The target was the Antitoxin SocA-like Panacea domain-containing protein from Moraxellaceae.

Target sequence: MKLELIIIYFCKYYPYTNELSNSRLTKLVYLADWFSCLLKGKQMSEILWLFNHYGPYVNDVLEEVNKSNYLDVEMDFNFYGSPKYVIKLINENNIFSEEVISQDDKRILDFVISKTKTMHYNSFIDYVYSTYPVSSSQRYNNLNLIDLAQEYKSNSSYI

Starting binder sequence: MKKYRKLIEELYNKTKDYSFAVFVFYYLLSELIEIVNYEKSEKYIEALVGVKDDDEELLKKMEEIIEELEIDYEKLKEAVNKLIKMF

Co-folded model of the target and the binder:
């Protein structure tokens, strides 16, 4: 699935769109890729994930938003005056058909939304860090989510 | 005979999404079918793919295959318990 479509799907269906910072959105895409590997044995996106100081982190999401005709980055400031990026859908009449998104991918994306939509920042970060790729890997390594899903499932006897 | 629906109920209780819970169970069963009978697994998996967009027909077909292949409930339960922790 194209990364732009994943981002648009989250922007369209995430109920608290003012919470879609670059950081949160990047981690939502990470969760979609991880659950896709667990269930389907393949990533939903083509992102090469990194585990760095900030957890699973890449610039791919922000770069895709900057190229898109349907997405914009709005800079805002928190109560303490620090900047944050909020990603928004700027063409709500976009005509891409959701029929190009497989039902399997929709089920995964919908679950990611339903699971995380009520999590505040700390709970959300804790949830991401509890996933096997983050909890089992050392920082500054690449995260091969396909291999890690196979490893996680093989650590119990069988499926 | 209906004990496998208890596993789907456990997935629902964790995920709060019944269609997703049925979908997770479908993927776990598909993997187990390949382990139990690799040579005919494509036939069984294709039958599931044909109905996977209808949760109740998918459940019926999965039940038939579980009975036909005599798939071990404890193996399904172990697989559910492992994945449920990630959701």

Every structure and binding outcome here was predicted from a model of the interface, not measured.

## F20L and F23Y

Against the starting sequence, F20L with F23Y likely lost heavily on predicted binding. Both phenylalanines, on binder helix 2, had packed against target L39, R107 and I108, with F20 also reaching F111 and F23 reaching D104. The variant could not be placed reliably. Leucine may have covered this largely nonpolar patch less well, although neither substitution was tested alone.

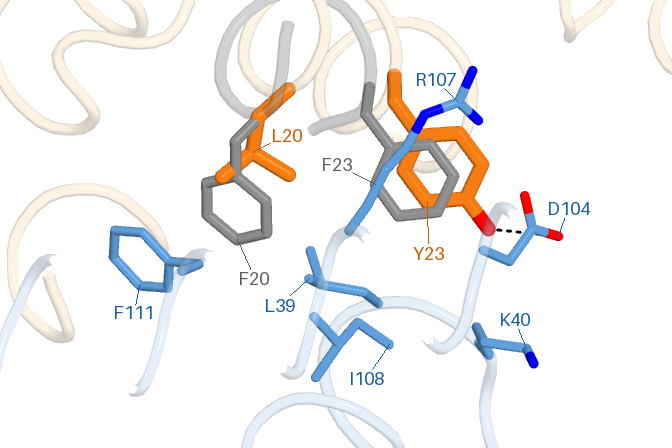
F20L and F23Y near target L39, R107, I108 and F111, with old side chains gray, new ones orange and target residues blue. Each close-up shows one of several predicted models, with close polar atoms joined by dashes; only those that persist from model to model count as bonds in the text.

## L32I and D53I

L32I with D53I was predicted to be unfavorable. On binder helix 2, L32 had grazed target I159, whereas I32 made no lasting contact. Loop residue 53 moved from target Q103 to S114 as the binder adopted a different pose, so the loss could not be traced to one contact.

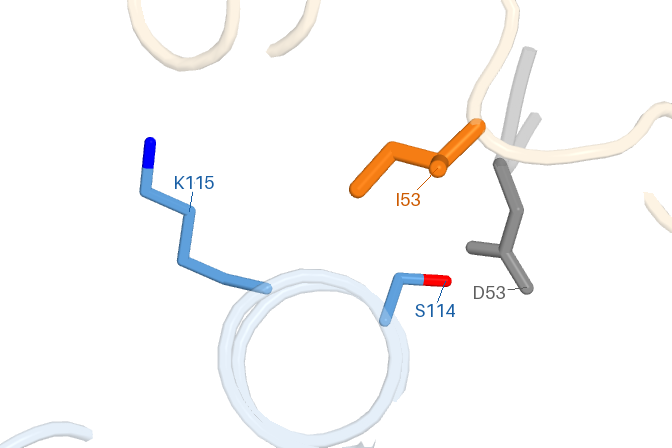
D53I near target S114 and K115, with the old binder laid onto the new pose.

## E34K

With E34K, predicted binding improved, and this variant became the parent sequence. Neither side chain at this helix 2 position touched the target steadily, and binder F20 lost its contact with target I108. The contacts did not explain the gain, though the charge reversal may have acted at longer range.

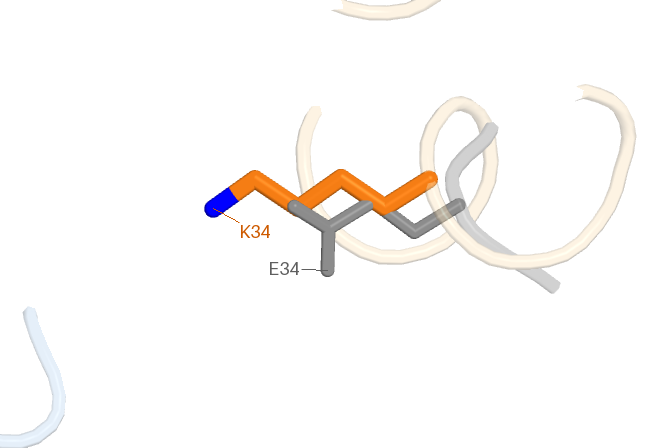
E34K, with no target residue close enough to be drawn.

## F20Y and E31Y

Against the parent sequence, F20Y with E31Y was expected to bind far more weakly. On helix 2, F20 had rested against target L39, R107 and F111, while E31 formed a salt bridge with target K153. No dependable pose emerged. Burying a hydroxyl at position 20 or removing the charge pair could each have been costly.

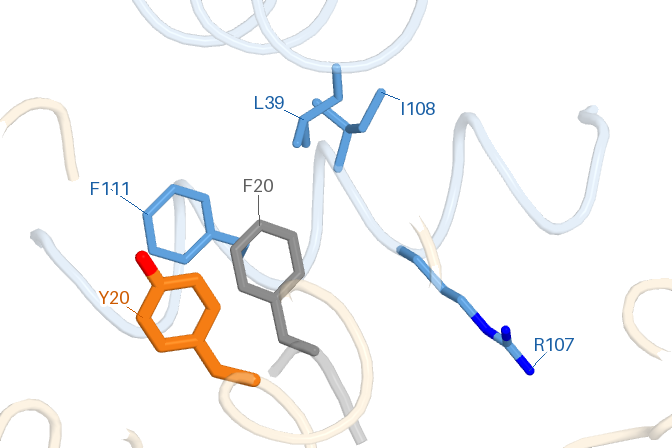
F20Y beside target L39, R107, I108 and F111.

## F20V and F23W

F20V with F23W was computed to be strongly unfavorable. In a shifted pose, binder V20 kept target F111 but lost L39 and R107. W23 preserved the old packing and added a hydrogen bond to target D104, while binder M86 lost target W34 and L38. The new bond apparently could not offset the lost packing.

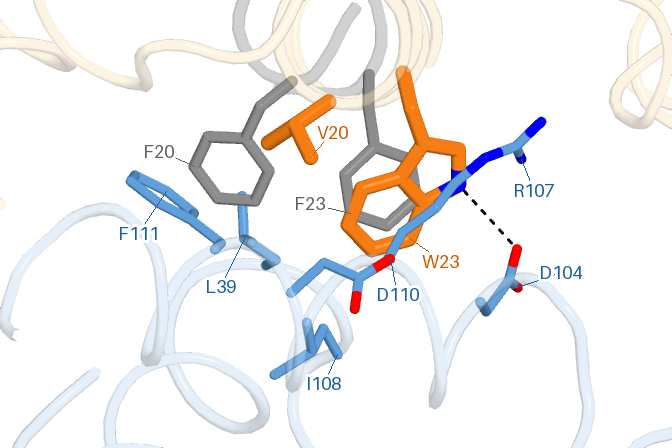
F20V and F23W near target L39, D104, R107, I108 and F111.

## F20N, Y27L and K82L

With F20N, Y27L and K82L, modelled binding weakened greatly, and the binder found no reliable placement. N20 brought a polar amide to a hydrophobic contact, and L27 lacked the hydroxyl that had bonded to target D104. On helix 5, L82 could not reproduce lysine's hydrogen bond to the backbone of target K153. Any of these might have contributed.

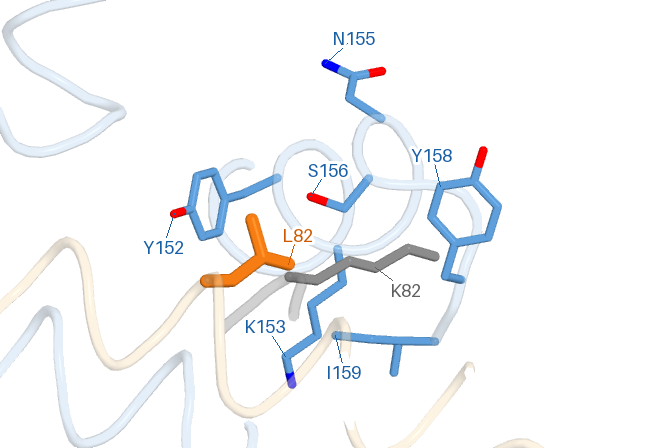
K82L near target Y152, K153, N155 and S156.

## M86Y

Against the parent sequence, M86Y likely lost by a wide margin on predicted binding. The helix 5 methionine had nestled among target W34, L38, T131, Y132 and Y152. Tyrosine gained hydrogen bonds involving Y127 and the Y132 backbone but stopped packing against W34 and Y132, and binder F87 lost its backbone bond to target Y127. The site seemed to suit a flexible nonpolar chain better than a rigid ring.

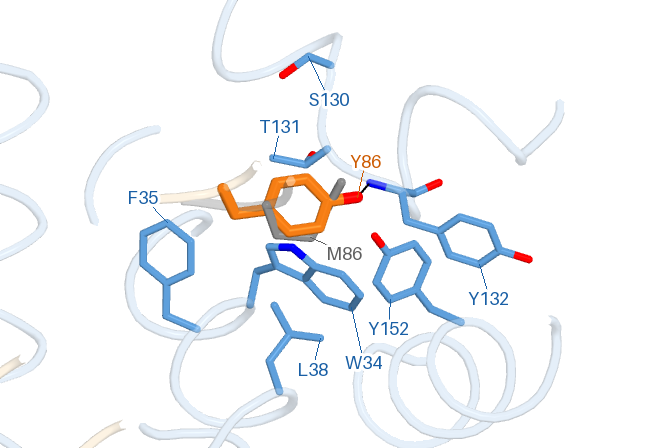
M86Y among target W34, L38, T131, Y132 and Y152.

## E31D, K82E and F87Y

The prediction for E31D, K82E and F87Y was strongly unfavorable. As the pose shifted, the shorter binder D31 lost the salt bridge to target K153, and E82 gave up hydrogen bonds to target Y152 and K153. The terminal Y87 still packed against target F35, L39 and F111 but lost its backbone bond to K115. These polar losses plausibly added up.

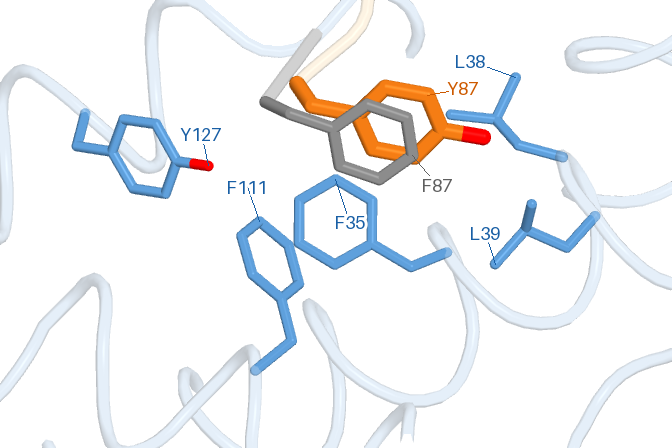
F87Y beside target F35, L39, F111 and Y127.

## D53E and K82R

With D53E and K82R, computed binding improved, and both were carried forward. Binder E53 kept the salt bridge to target R107 and touched Q103, though it lay near the like-charged D104. R82 exchanged contacts with target K153 for packing against Y152, N155 and S156 and a bond to the Y152 backbone. Binder L32 and E78 also engaged target Y158 and S157, respectively. Broader contact with the target's C-terminal segment may have helped.

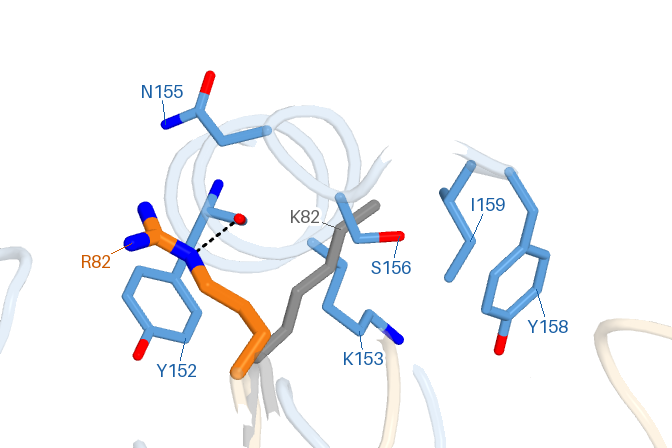
K82R beside target Y152, K153, N155 and S156.

## E9Q, F23Y and E53D

Against the parent sequence, E9Q, F23Y and the reversion E53D likely won on predicted binding, and all were kept. Binder Y23 retained the ring's packing and added a hydrogen bond to target D104, whose carboxylate suits a hydroxyl donor. Position 9 on helix 1 made no steady contact, and D53 lost the bridge to target R107. The pose shifted, letting binder Y27 bond to target K153 and Y158. No substitution was isolated, but the tolerance of Y23 suggested that F20L had been the liability in the first variant.

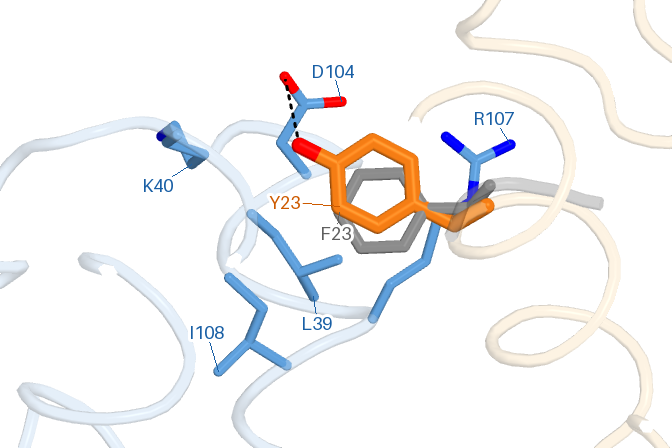
F23Y near target L39, D104, R107 and I108.

## D17V and L83I

D17V with L83I was predicted to be favorable and gave the next parent sequence. Binder loop residue D17 had only brushed target D110, F111 and S114; valine packed against D110, perhaps relieving repulsion between carboxylates. On helix 5, I83 kept leucine's contact with target Y158. Binder S19 gained hydrogen bonds to target Q103 and R107, and F20 regained R107, so the benefit may have been partly indirect.

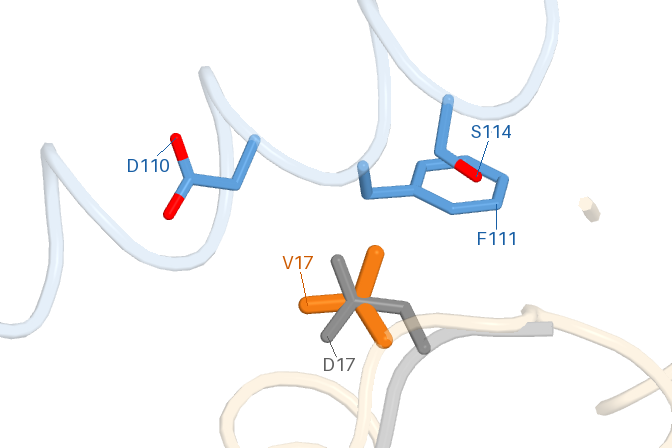
D17V near target D110, F111 and S114.

## D53N, R82P and M86A

With D53N, R82P and M86A, predicted binding weakened sharply. In a different pose, binder N53 bonded to target S114, while positions 82 and 86 disengaged. R82 had held target S157 and Y158, and M86 had lain against L38, Y152, K153 and Y158. Proline may have distorted helix 5, and alanine was probably too short to replace methionine.

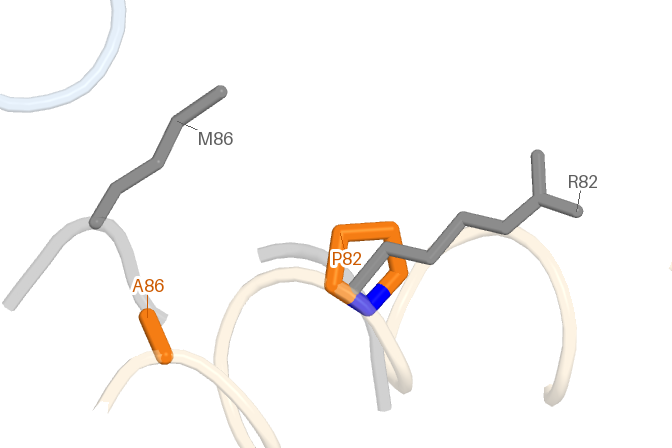
M86A and R82P, with the old binder laid onto the new pose and no target residue near enough to draw.

## Y23Q, K52L and E78L

Against the parent sequence, Y23Q, K52L and E78L likely lost heavily on modelled binding, leaving the pose uncertain. Binder Y23 and loop residue K52 had both engaged target D104, through a hydrogen bond and a salt bridge respectively, whereas E78 on helix 5 only skimmed target Y158. Losing an aromatic ring along with the charged partner of D104 offered a plausible explanation.

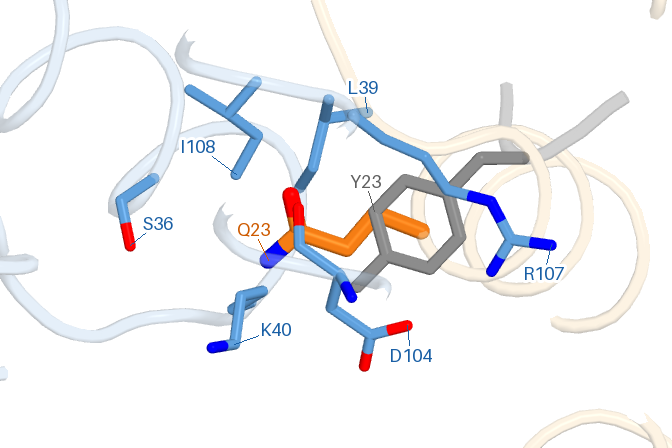
Y23Q near target L39, D104 and R107, with the variant laid onto the earlier design's pose.

## L32H, D55Y and F87L

L32H, D55Y and F87L together were computed to be highly unfavorable. Binder H32 lost the packing against target I159, and Y55 on helix 4 lost the salt bridge to target R107. The smaller L87 retained target F35 and F111 but lost L39 and the backbone bond to K115. Binder S19 also shed its hydrogen bonds, suggesting damage spread across the interface.

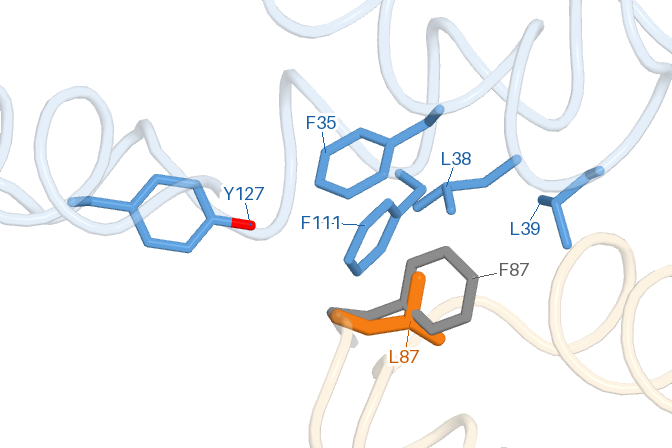
F87L beside target F35, L39, F111 and Y127.

## E78F, A79P and F87R

With E78F, A79P and F87R, expected binding fell steeply and the pose changed. Binder positions 78 and 79 lost their faint contact with target Y158, and R87 left the F35, L39 and F111 patch to graze target K40 and G41. A charge was probably ill suited to that patch, and proline may also have disrupted helix 5.

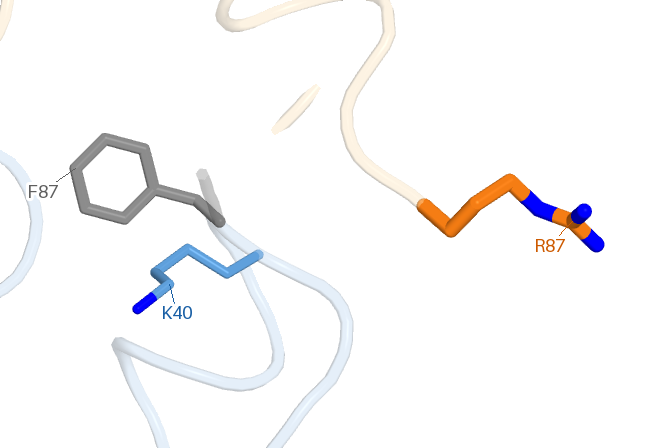
F87R near target K40, with the old binder laid onto the new pose.

## T15I, K16M and E31F

Against the parent sequence, T15I, K16M and E31F were predicted to bind far less well. Binder T15 on helix 1 had packed against target F111, loop residue K16 had lightly touched S114, and E31 had rested on I159. The more hydrophobic variant yielded no trustworthy pose, so its contacts could not reveal the cause.

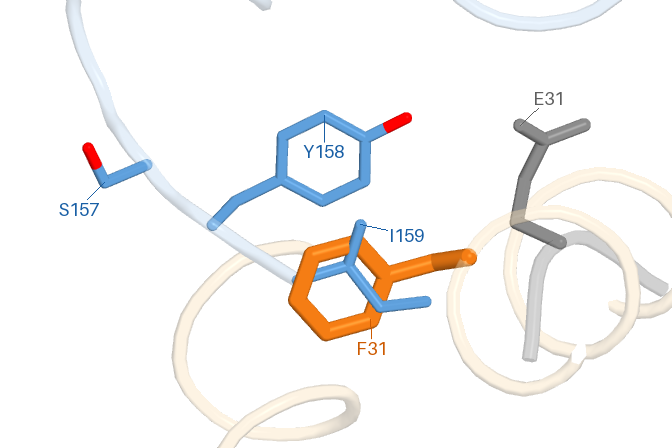
E31F near target S157, Y158 and I159, with the variant laid onto the earlier design's pose.

## What the predictions favored

The best design arose from the D17V and L83I variant and also carried E9Q, F23Y, E34K and K82R. Its interface was modelled with confidence, and its predicted binding was far better than that of the start.

Final binder sequence: MKKYRKLIQELYNKTKVYSFAVYVFYYLLSELIKIVNYEKSEKYIEALVGVKDDDEELLKKMEEIIEELEIDYEKLKEAVNRIIKMF

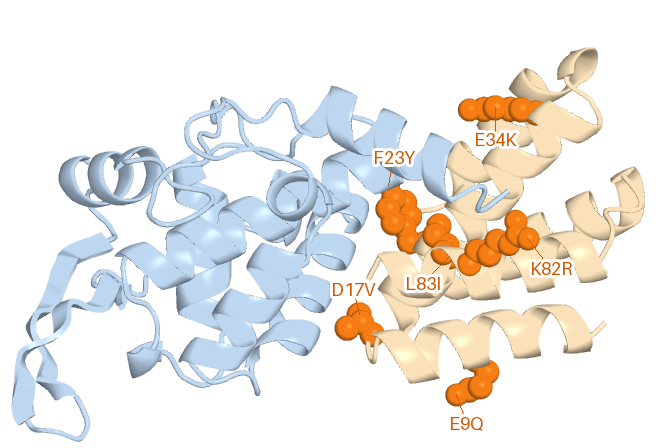
The final complex, with the target pale blue, the binder pale orange and side chains that differ from the start as orange spheres.

The predictions favored a hydrophobic center, with binder F20 and F87 covering target F35, L39, I108 and F111, and a flexible M86 against L38 and Y152. Around it, they favored tyrosines that both packed and hydrogen bonded: binder Y23 toward target D104, and Y27 toward K153 and Y158. Binder K52 and D55 supplied complementary charges for target D104 and R107, supported by hydrogen bonds from S19. Binder L28, L32, I35, R82 and I83 held the target's tail around Y158 and I159, while V17 met target D110. Lysine at binder position 34 helped without steady contact.

The predictions disfavored tyrosine at position 86, and every variant that replaced F20 or F87, removed the ring at 23 or 27, or put proline in helix 5. Apart from M86Y, these warnings came from combined substitutions and so remained inferences. Overall, added hydrogen bonds appeared useful when the central nonpolar side chains stayed in place.